Interviewer: The target is the bacterial DNA mismatch endonuclease Vsr: MADNWTPEKRSEVMGRVRSRGNKSTEVAMARLLRQFGLAGWRRHLDLPGRPDFAYRREKIAIFVDGCFWHGCPKCYRRPKSNQKFWDRKVLQNQARDRRVNRLLRAKGWKVVRVWEHQLEARERVAKRLQRHLDEARARTNRGQSR

The starting minibinder is: SEEEQEEKNKKTAEVIKKFAKKLLKKYEKKLKKNPGDKDLKLIVLVLQLIIYEVEKGKPIEPILEAFGKLMMLFYRTGLKPSAKEVHDALNNLP

Folding the sequences together gives this model.
């Protein structure tokens, strides 16, 4: 056991647990998009909140949210102890998500948030995303008047 | 009351420590088999930090913060314990 935990070492280690690309969920989502023929996406576009995936032509931004930190209704169970602490953390993350959503929407982007656990139901996620893509593409086609 | 909350905090810390110690044994074995795996190294470090802070009697807030970071690591890396283990740990918090 390391006996030399200083506040600086703690902060360094805790900082390494950052929002750097989620290897498993990003891979799972990319595989899903490829498997279901949902072509046209790009990663890490310079947009508010840095969406995990985005369709530039259709202006659709996709975030894959971690269930614990973003307060997923299905997966998150409010602990019985230290409720103020956990509530504050979830509320802070949800507020940040809403701000990002607002900024993207002001730029004309549709925002799609997918819970991490939902990636196991691949067909359902794919149908949801296809619907958004079809709607965006239909608007483009109808805007091309004779 | 403050006394009831302090007792619950002690029970919460003990549950978290027991969980972290169980996982530390598991992930140390995994790390021995893949010693260059940066994600496994970080999981082990955070587990060690949790155990250290509980044993030092640190306030519950830093312990919960480290526990939350551990959960984030599990979800981000896919190197998580079974869904049952995670669910049981979260449900055993007093």
């Amino acid at each position: 056991m390391a006996d030399n935990w200083t506040p600086e070492k703690r902060s360094e280690v805790m900082g390494r647990v950052r929002s750097r690309g989620n290897k498993s969920t990003e891979v799972a989502m990319a595989r899903l998009l490829r498997q279901f023929g949902l072509a046209g996406w790009r990663r890490h576009l310079d947009l508010p909140g840095r969406p995990d995936f985005a369709y530039r032509r259709e202006k659709i931004a996709i975030f894959v949210d971690g269930c614990f930190w973003h307060g997923c209704p299905k997966c998150y169970r409010r602990p019985k102890s230290n409720q103020k602490f956990w509530d504050r953390k979830v509320l802070q993350n949800q507020a940040r998500d809403r701000r990002v959503n607002r900024l993207l929407r002001a730029k004309g982007w549709k925002v799609v948030r997918v819970w991490e656990h939902q990636l196991e139901a691949r067909e359902r996620v794919a149908k949801r995303l296809q619907r958004h893509l079809d709607e965006a593409r239909a608007r483009t086609n109808r805007g091309q008047s004779r | 009351s403050e006394e009831e909350q302090e007792e619950k905090n002690k029970k919460t810390a003990e549950v978290i420590k027991k969980f972290a110690k169980k996982l530390l044994k598991k992930y140390e074995k995994k790390l021995k088999k893949n010693p260059g795996d940066k994600d496994l190294k970080l999981i082990v470090l955070v587990l060690q930090l949790i155990i250290y802070e509980v044993e030092k009697g640190k306030p519950i807030e830093p312990i919960l913060e480290a526990f939350g970071k551990l959960m984030m690591l599990f979800y981000r890396t896919g190197l998580k314990p079974s869904a049952k283990e995670v669910h049981d740990a979260l449900n055993n918090l007093p």

Designer: All structures here, and all verdicts on binding, are computed rather than measured.

Interviewer: The first trial is G68D, in binder helix 3, where the glycine only grazes the target's Trp69. Is that a gain, a loss or neutral?

Designer: Neutral, as predicted, so the start remains the running best. Asp68 rests against Trp69 and forms a salt bridge with target Lys89, but the binder's Glu65 and Ala66 leave target Met14, which may cancel the benefit.

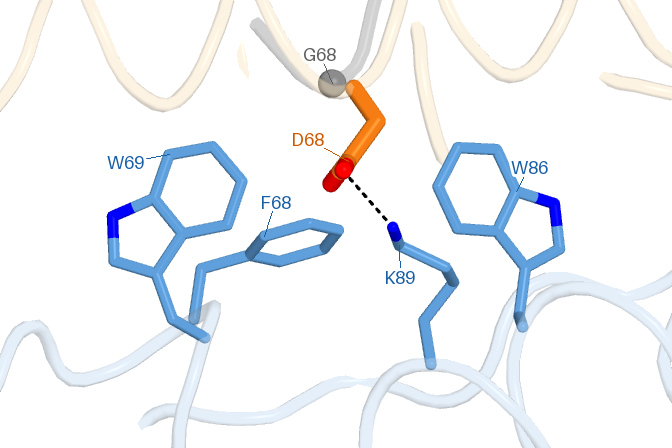
G68D, with the old residue gray, the new one orange, and the target's Phe68, Trp69, Trp86 and Lys89 blue. Throughout, dashed lines are the polar contacts of just the one model drawn; a bond that most other predictions lack is treated as absent in the text.

Interviewer: Arg76, on the same helix, touches target Asn22 and hydrogen-bonds to the backbone at Arg20 and Lys23. Would R76H hurt the grip?

Designer: No, predicted binding holds steady. Histidine lies against the target's Arg18 and Arg20 and bonds to the Gly21 backbone, apparently an equivalent hold on that loop.

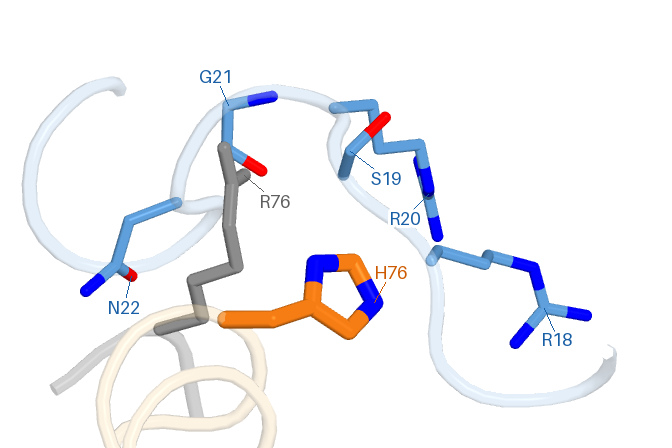
R76H beside target residues Arg18 through Asn22.

Interviewer: K69W replaces a helix 3 lysine lying on target Met14 and Val17. How would you classify its effect on affinity?

Designer: As neutral in the prediction. The new ring contacts Val17, Arg18 and the target's own Trp69, but packing on Met14 is lost, so it seems to trade one patch for another.

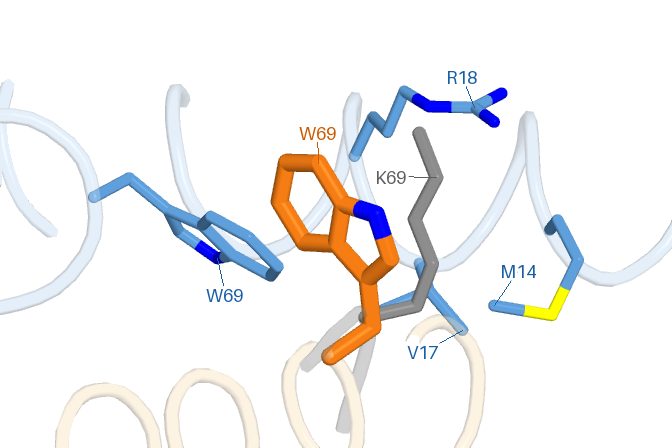
K69W with the target's Met14, Val17, Arg18 and Trp69.

Interviewer: In helix 1, Thr12 hydrogen-bonds to target Ser81. What label does T12L get?

Designer: A predicted neutral. Leucine finds no lasting contact, and binder Asn9 also loses its bond to target Asn82. Those helix 1 bonds probably contribute little.

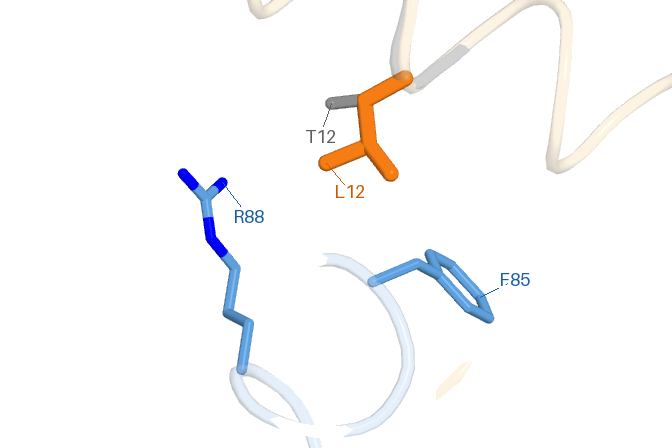
T12L near target Phe85 and Arg88, with the old binder laid onto the new pose.

Interviewer: Leu73 in helix 3 leans on target Val17. Would L73T weaken binding?

Designer: No, it is expected to stay about level. The shorter threonine loses that contact, while the binder's Asp39 and Lys69 gain bonds to the target backbone, possibly compensating.

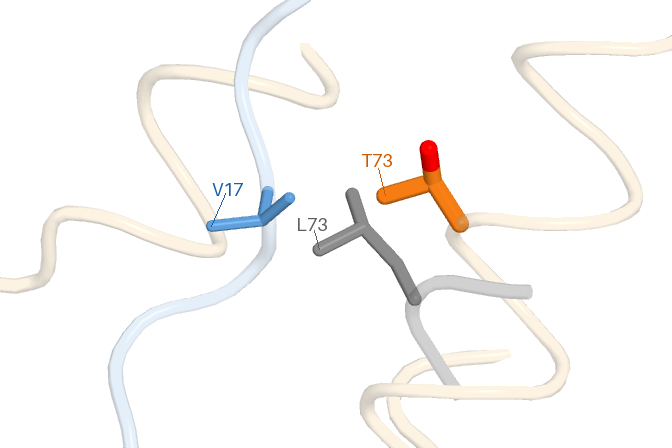
L73T next to the target's Val17.

Interviewer: Back to Arg76 and its hold around target Arg20, Asn22 and Lys23. Is R76N enhancing, neutral or detrimental?

Designer: Computed affinity is about the same. Asparagine bonds to the backbone of target Arg18 instead, suggesting that this stretch offers partners to polar side chains of different lengths.

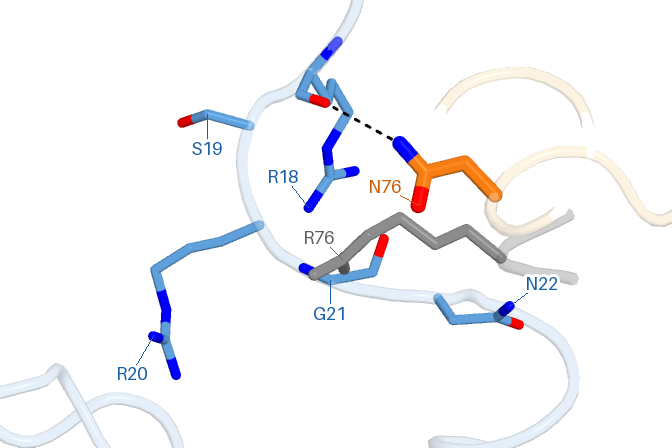
R76N alongside target residues Arg18 through Asn22.

Interviewer: Met71 in helix 3 has no consistent contact with the target. Is M71H a gain, a loss or neutral?

Designer: A large predicted gain, and it becomes the running best. His71 packs against target Phe68 and Trp69 and hydrogen-bonds to the latter. The binder's His87 also reaches Phe68, and its Leu90 meets target Trp86. A flat, polar ring probably suits this aromatic patch better than a flexible methionine, despite some contacts lost elsewhere.

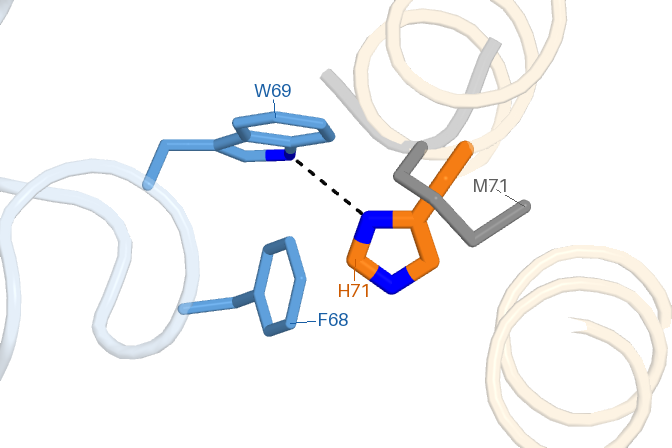
M71H with the target's Phe68 and Trp69.

Interviewer: With His71 carried forward, would T77V hurt? That helix 3 threonine just brushes target Arg20 and Lys23.

Designer: No, modelled binding is about unchanged, and the mutation is not kept. Valine settles against Arg20, but binder Asp39 loses its salt bridge to Lys23 and binder Leu45 leaves target Val13, perhaps an even exchange.

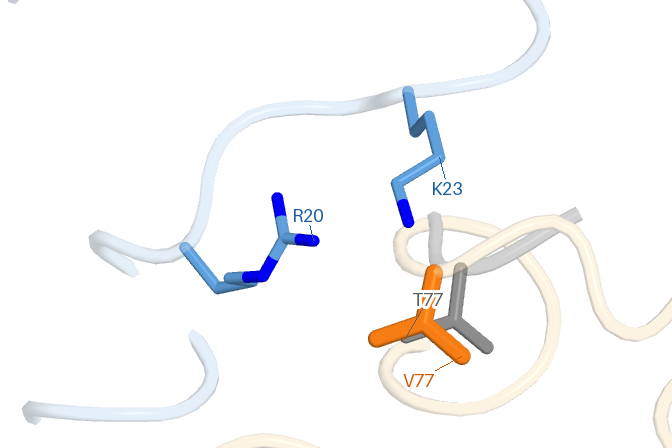
T77V beside target Arg20 and Lys23.

Interviewer: Arg76 now bonds to the target backbone at Val17, Arg18, Arg20 and Lys23, and touches Asn22. How do you classify R76S?

Designer: Neutral, by prediction. Serine bonds to Arg20 and retains the Asn22 contact and the backbone-to-backbone bond with Lys23. Arginine's length and charge appear dispensable.

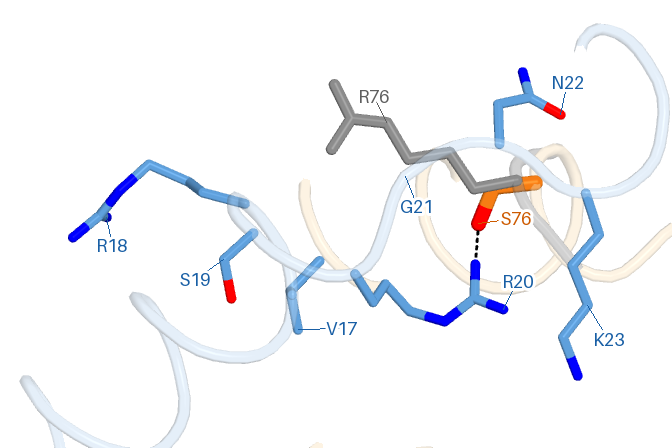
R76S with target residues Val17 through Lys23.

Interviewer: In helix 2, Leu45 sits against target Trp5 and Val13. Gain, loss or neutral for L45V?

Designer: The prediction is neutral. Valine reaches both partners, so a smaller hydrophobic side chain seems sufficient.

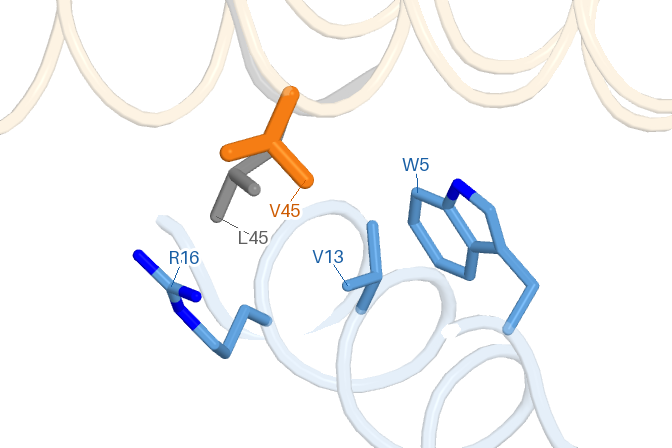
L45V near the target's Trp5, Val13 and Arg16.

Interviewer: G68D comes up again, now alongside His71, with the glycine skimming target Trp69 and Trp86. Would it loosen the grip?

Designer: No, it is predicted to improve it, and it joins the running best. Asp68 forms the salt bridge to target Lys89, touches Trp86 and hydrogen-bonds to Trp69, while His71 gives up its own bond there. The salt bridge also appears in the neutral G68D trial, so the difference may be that His71 helps position the aspartate against the tryptophans.

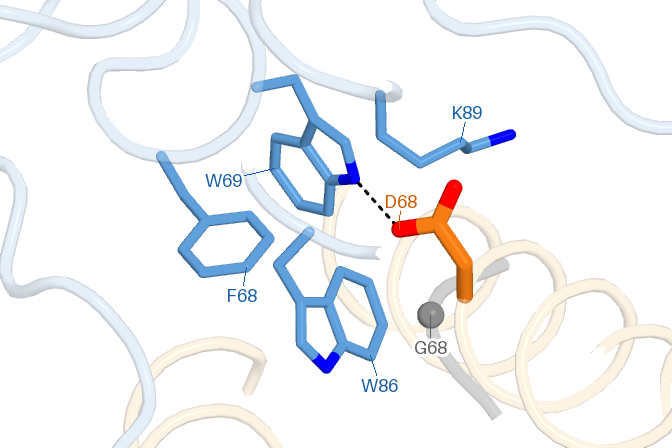
G68D among target Phe68, Trp69, Trp86 and Lys89.

Interviewer: Leu93, in the binder's terminal loop, has only glancing contact with target Ser81. Is L93I enhancing, neutral or detrimental?

Designer: Strongly detrimental in the prediction, so leucine stays. The variant cannot be placed reliably on the target. Isoleucine branches closer to the backbone and might disturb the tail, but the contacts don't explain so large a drop.

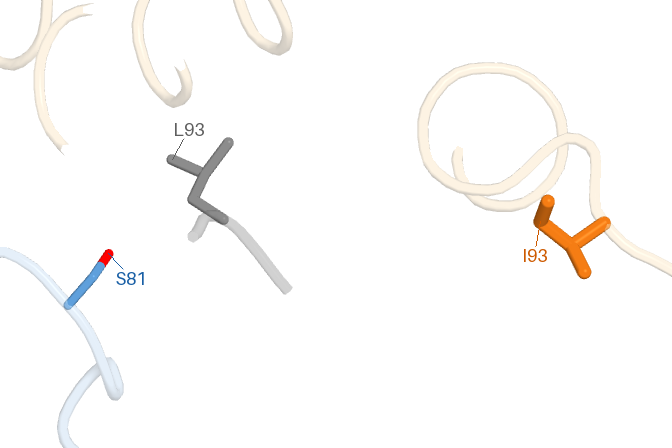
L93I near target Ser81, with the variant laid onto the earlier design's pose.

Interviewer: Val46 in helix 2 hardly reaches target Val13 and Val17. How would you label V46F?

Designer: Neutral for computed binding. Phenylalanine contacts both, plus target Met14, but the binder's Leu49 and Ala66 lose Met14. The added bulk seems merely to redistribute packing.

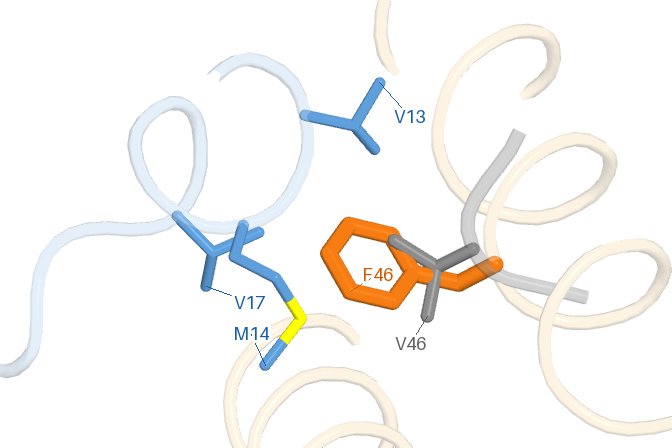
V46F with the target's Val13, Met14 and Val17.

Interviewer: With His71 and Asp68 in place, Thr77 has no stable target contact. Would T77V hurt here?

Designer: No, predicted binding improves, making this the running best. Val77 lies against target Arg20, plausibly along the nonpolar part of its side chain, and binder Lys69 gains target Arg18, though it also nears the like-charged target Lys89. Valine touches Arg20 in the neutral T77V trial too, so the benefit seems to depend on having Asp68.

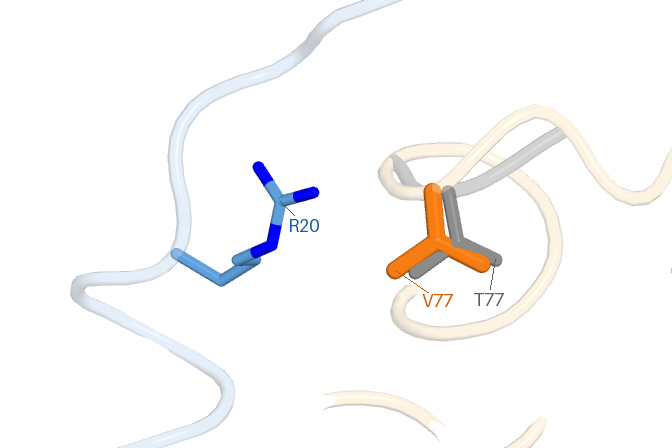
T77V next to target Arg20.

Interviewer: Asp39 in helix 2 now forms a salt bridge with that same Arg20. Which class does D39S fall into?

Designer: Neutral, as modelled. Serine hydrogen-bonds to Arg20 and binder Leu42 gains contact with it, which may make up for the missing charge.

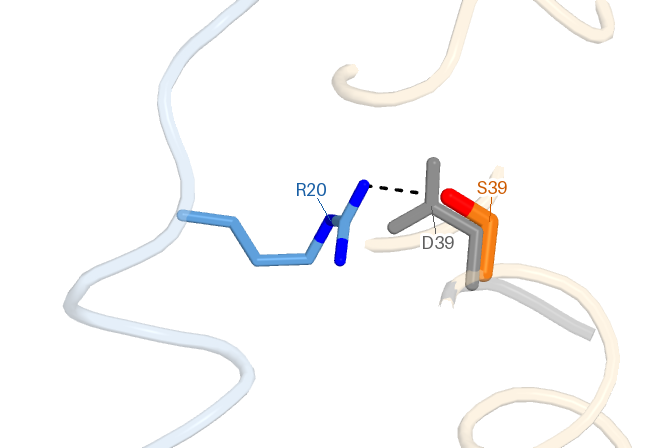
D39S beside the target's Arg20.

Interviewer: Leu45 still rests on target Trp5 and Val13. On this running best, is L45V a gain, a loss or neutral?

Designer: Again a predicted neutral. Both contacts survive, so leucine's extra carbon appears to add little.

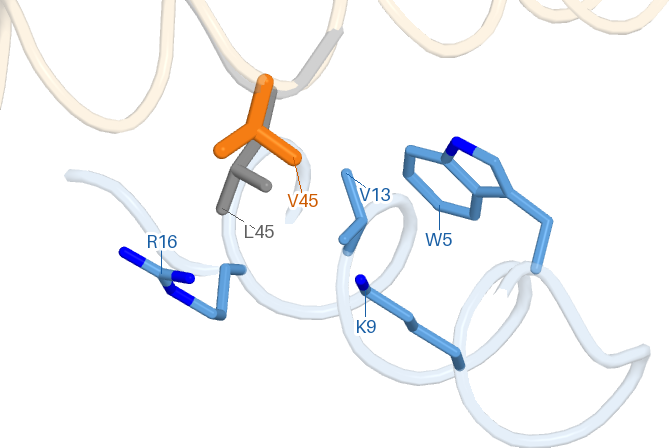
L45V with target Trp5, Lys9, Val13 and Arg16.

Interviewer: Glu53 in helix 2 lies against target Arg10 and makes a salt bridge with it. Would E53Q cost any grip?

Designer: No, binding is expected to hold, and the running best stays. Glutamine hydrogen-bonds to Arg10, suggesting that an uncharged polar partner is enough.

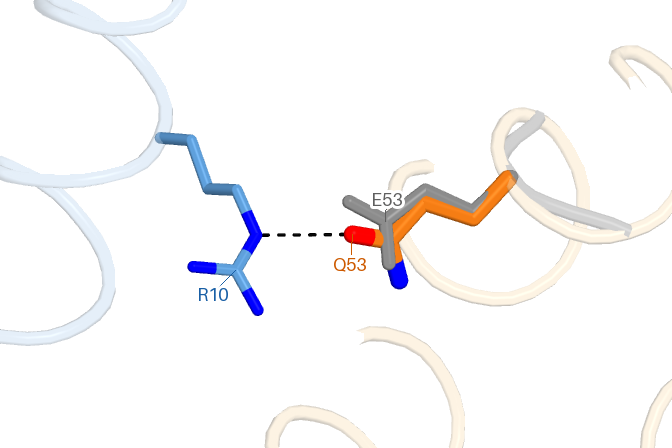
E53Q next to the target's Arg10.

Interviewer: Which design is best overall?

Designer: The one carrying M71H+G68D+T77V, which has a confidently modelled interface and is predicted to bind far better than the start: SEEEQEEKNKKTAEVIKKFAKKLLKKYEKKLKKNPGDKDLKLIVLVLQLIIYEVEKGKPIEPILEAFDKLHMLFYRVGLKPSAKEVHDALNNLP

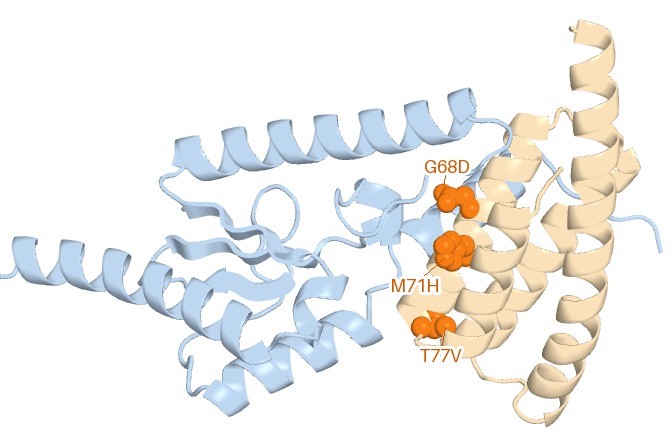
The whole final complex, with the target pale blue, the binder pale orange and the side chains that differ from the start as orange spheres.

Interviewer: What does this target want from a binder?

Designer: The predictions favor a helix 3 that engages the target's aromatic patch: histidine at binder position 71 against Phe68 and Trp69, and aspartate at 68 reaching Trp69, Trp86 and Lys89. They also favor a small hydrophobic valine at 77 against target Arg20. Asp68 helps only once His71 is present, and Val77 only once both are, so a neutral mutation can merit another trial when its neighbors change.

Across the target's Trp5, Val13, Met14 and Val17, the favored design supplies hydrophobic packing from Leu42, Leu45, Leu49, Met72 and Leu73, with some latitude at 45 and 73. Binder positions 39, 53 and 76 accept the polar replacements tried, without needing a charge. Large aromatic rings at 46 or 69 bring no predicted benefit, and the change to avoid is isoleucine at 93, however conservative it looks.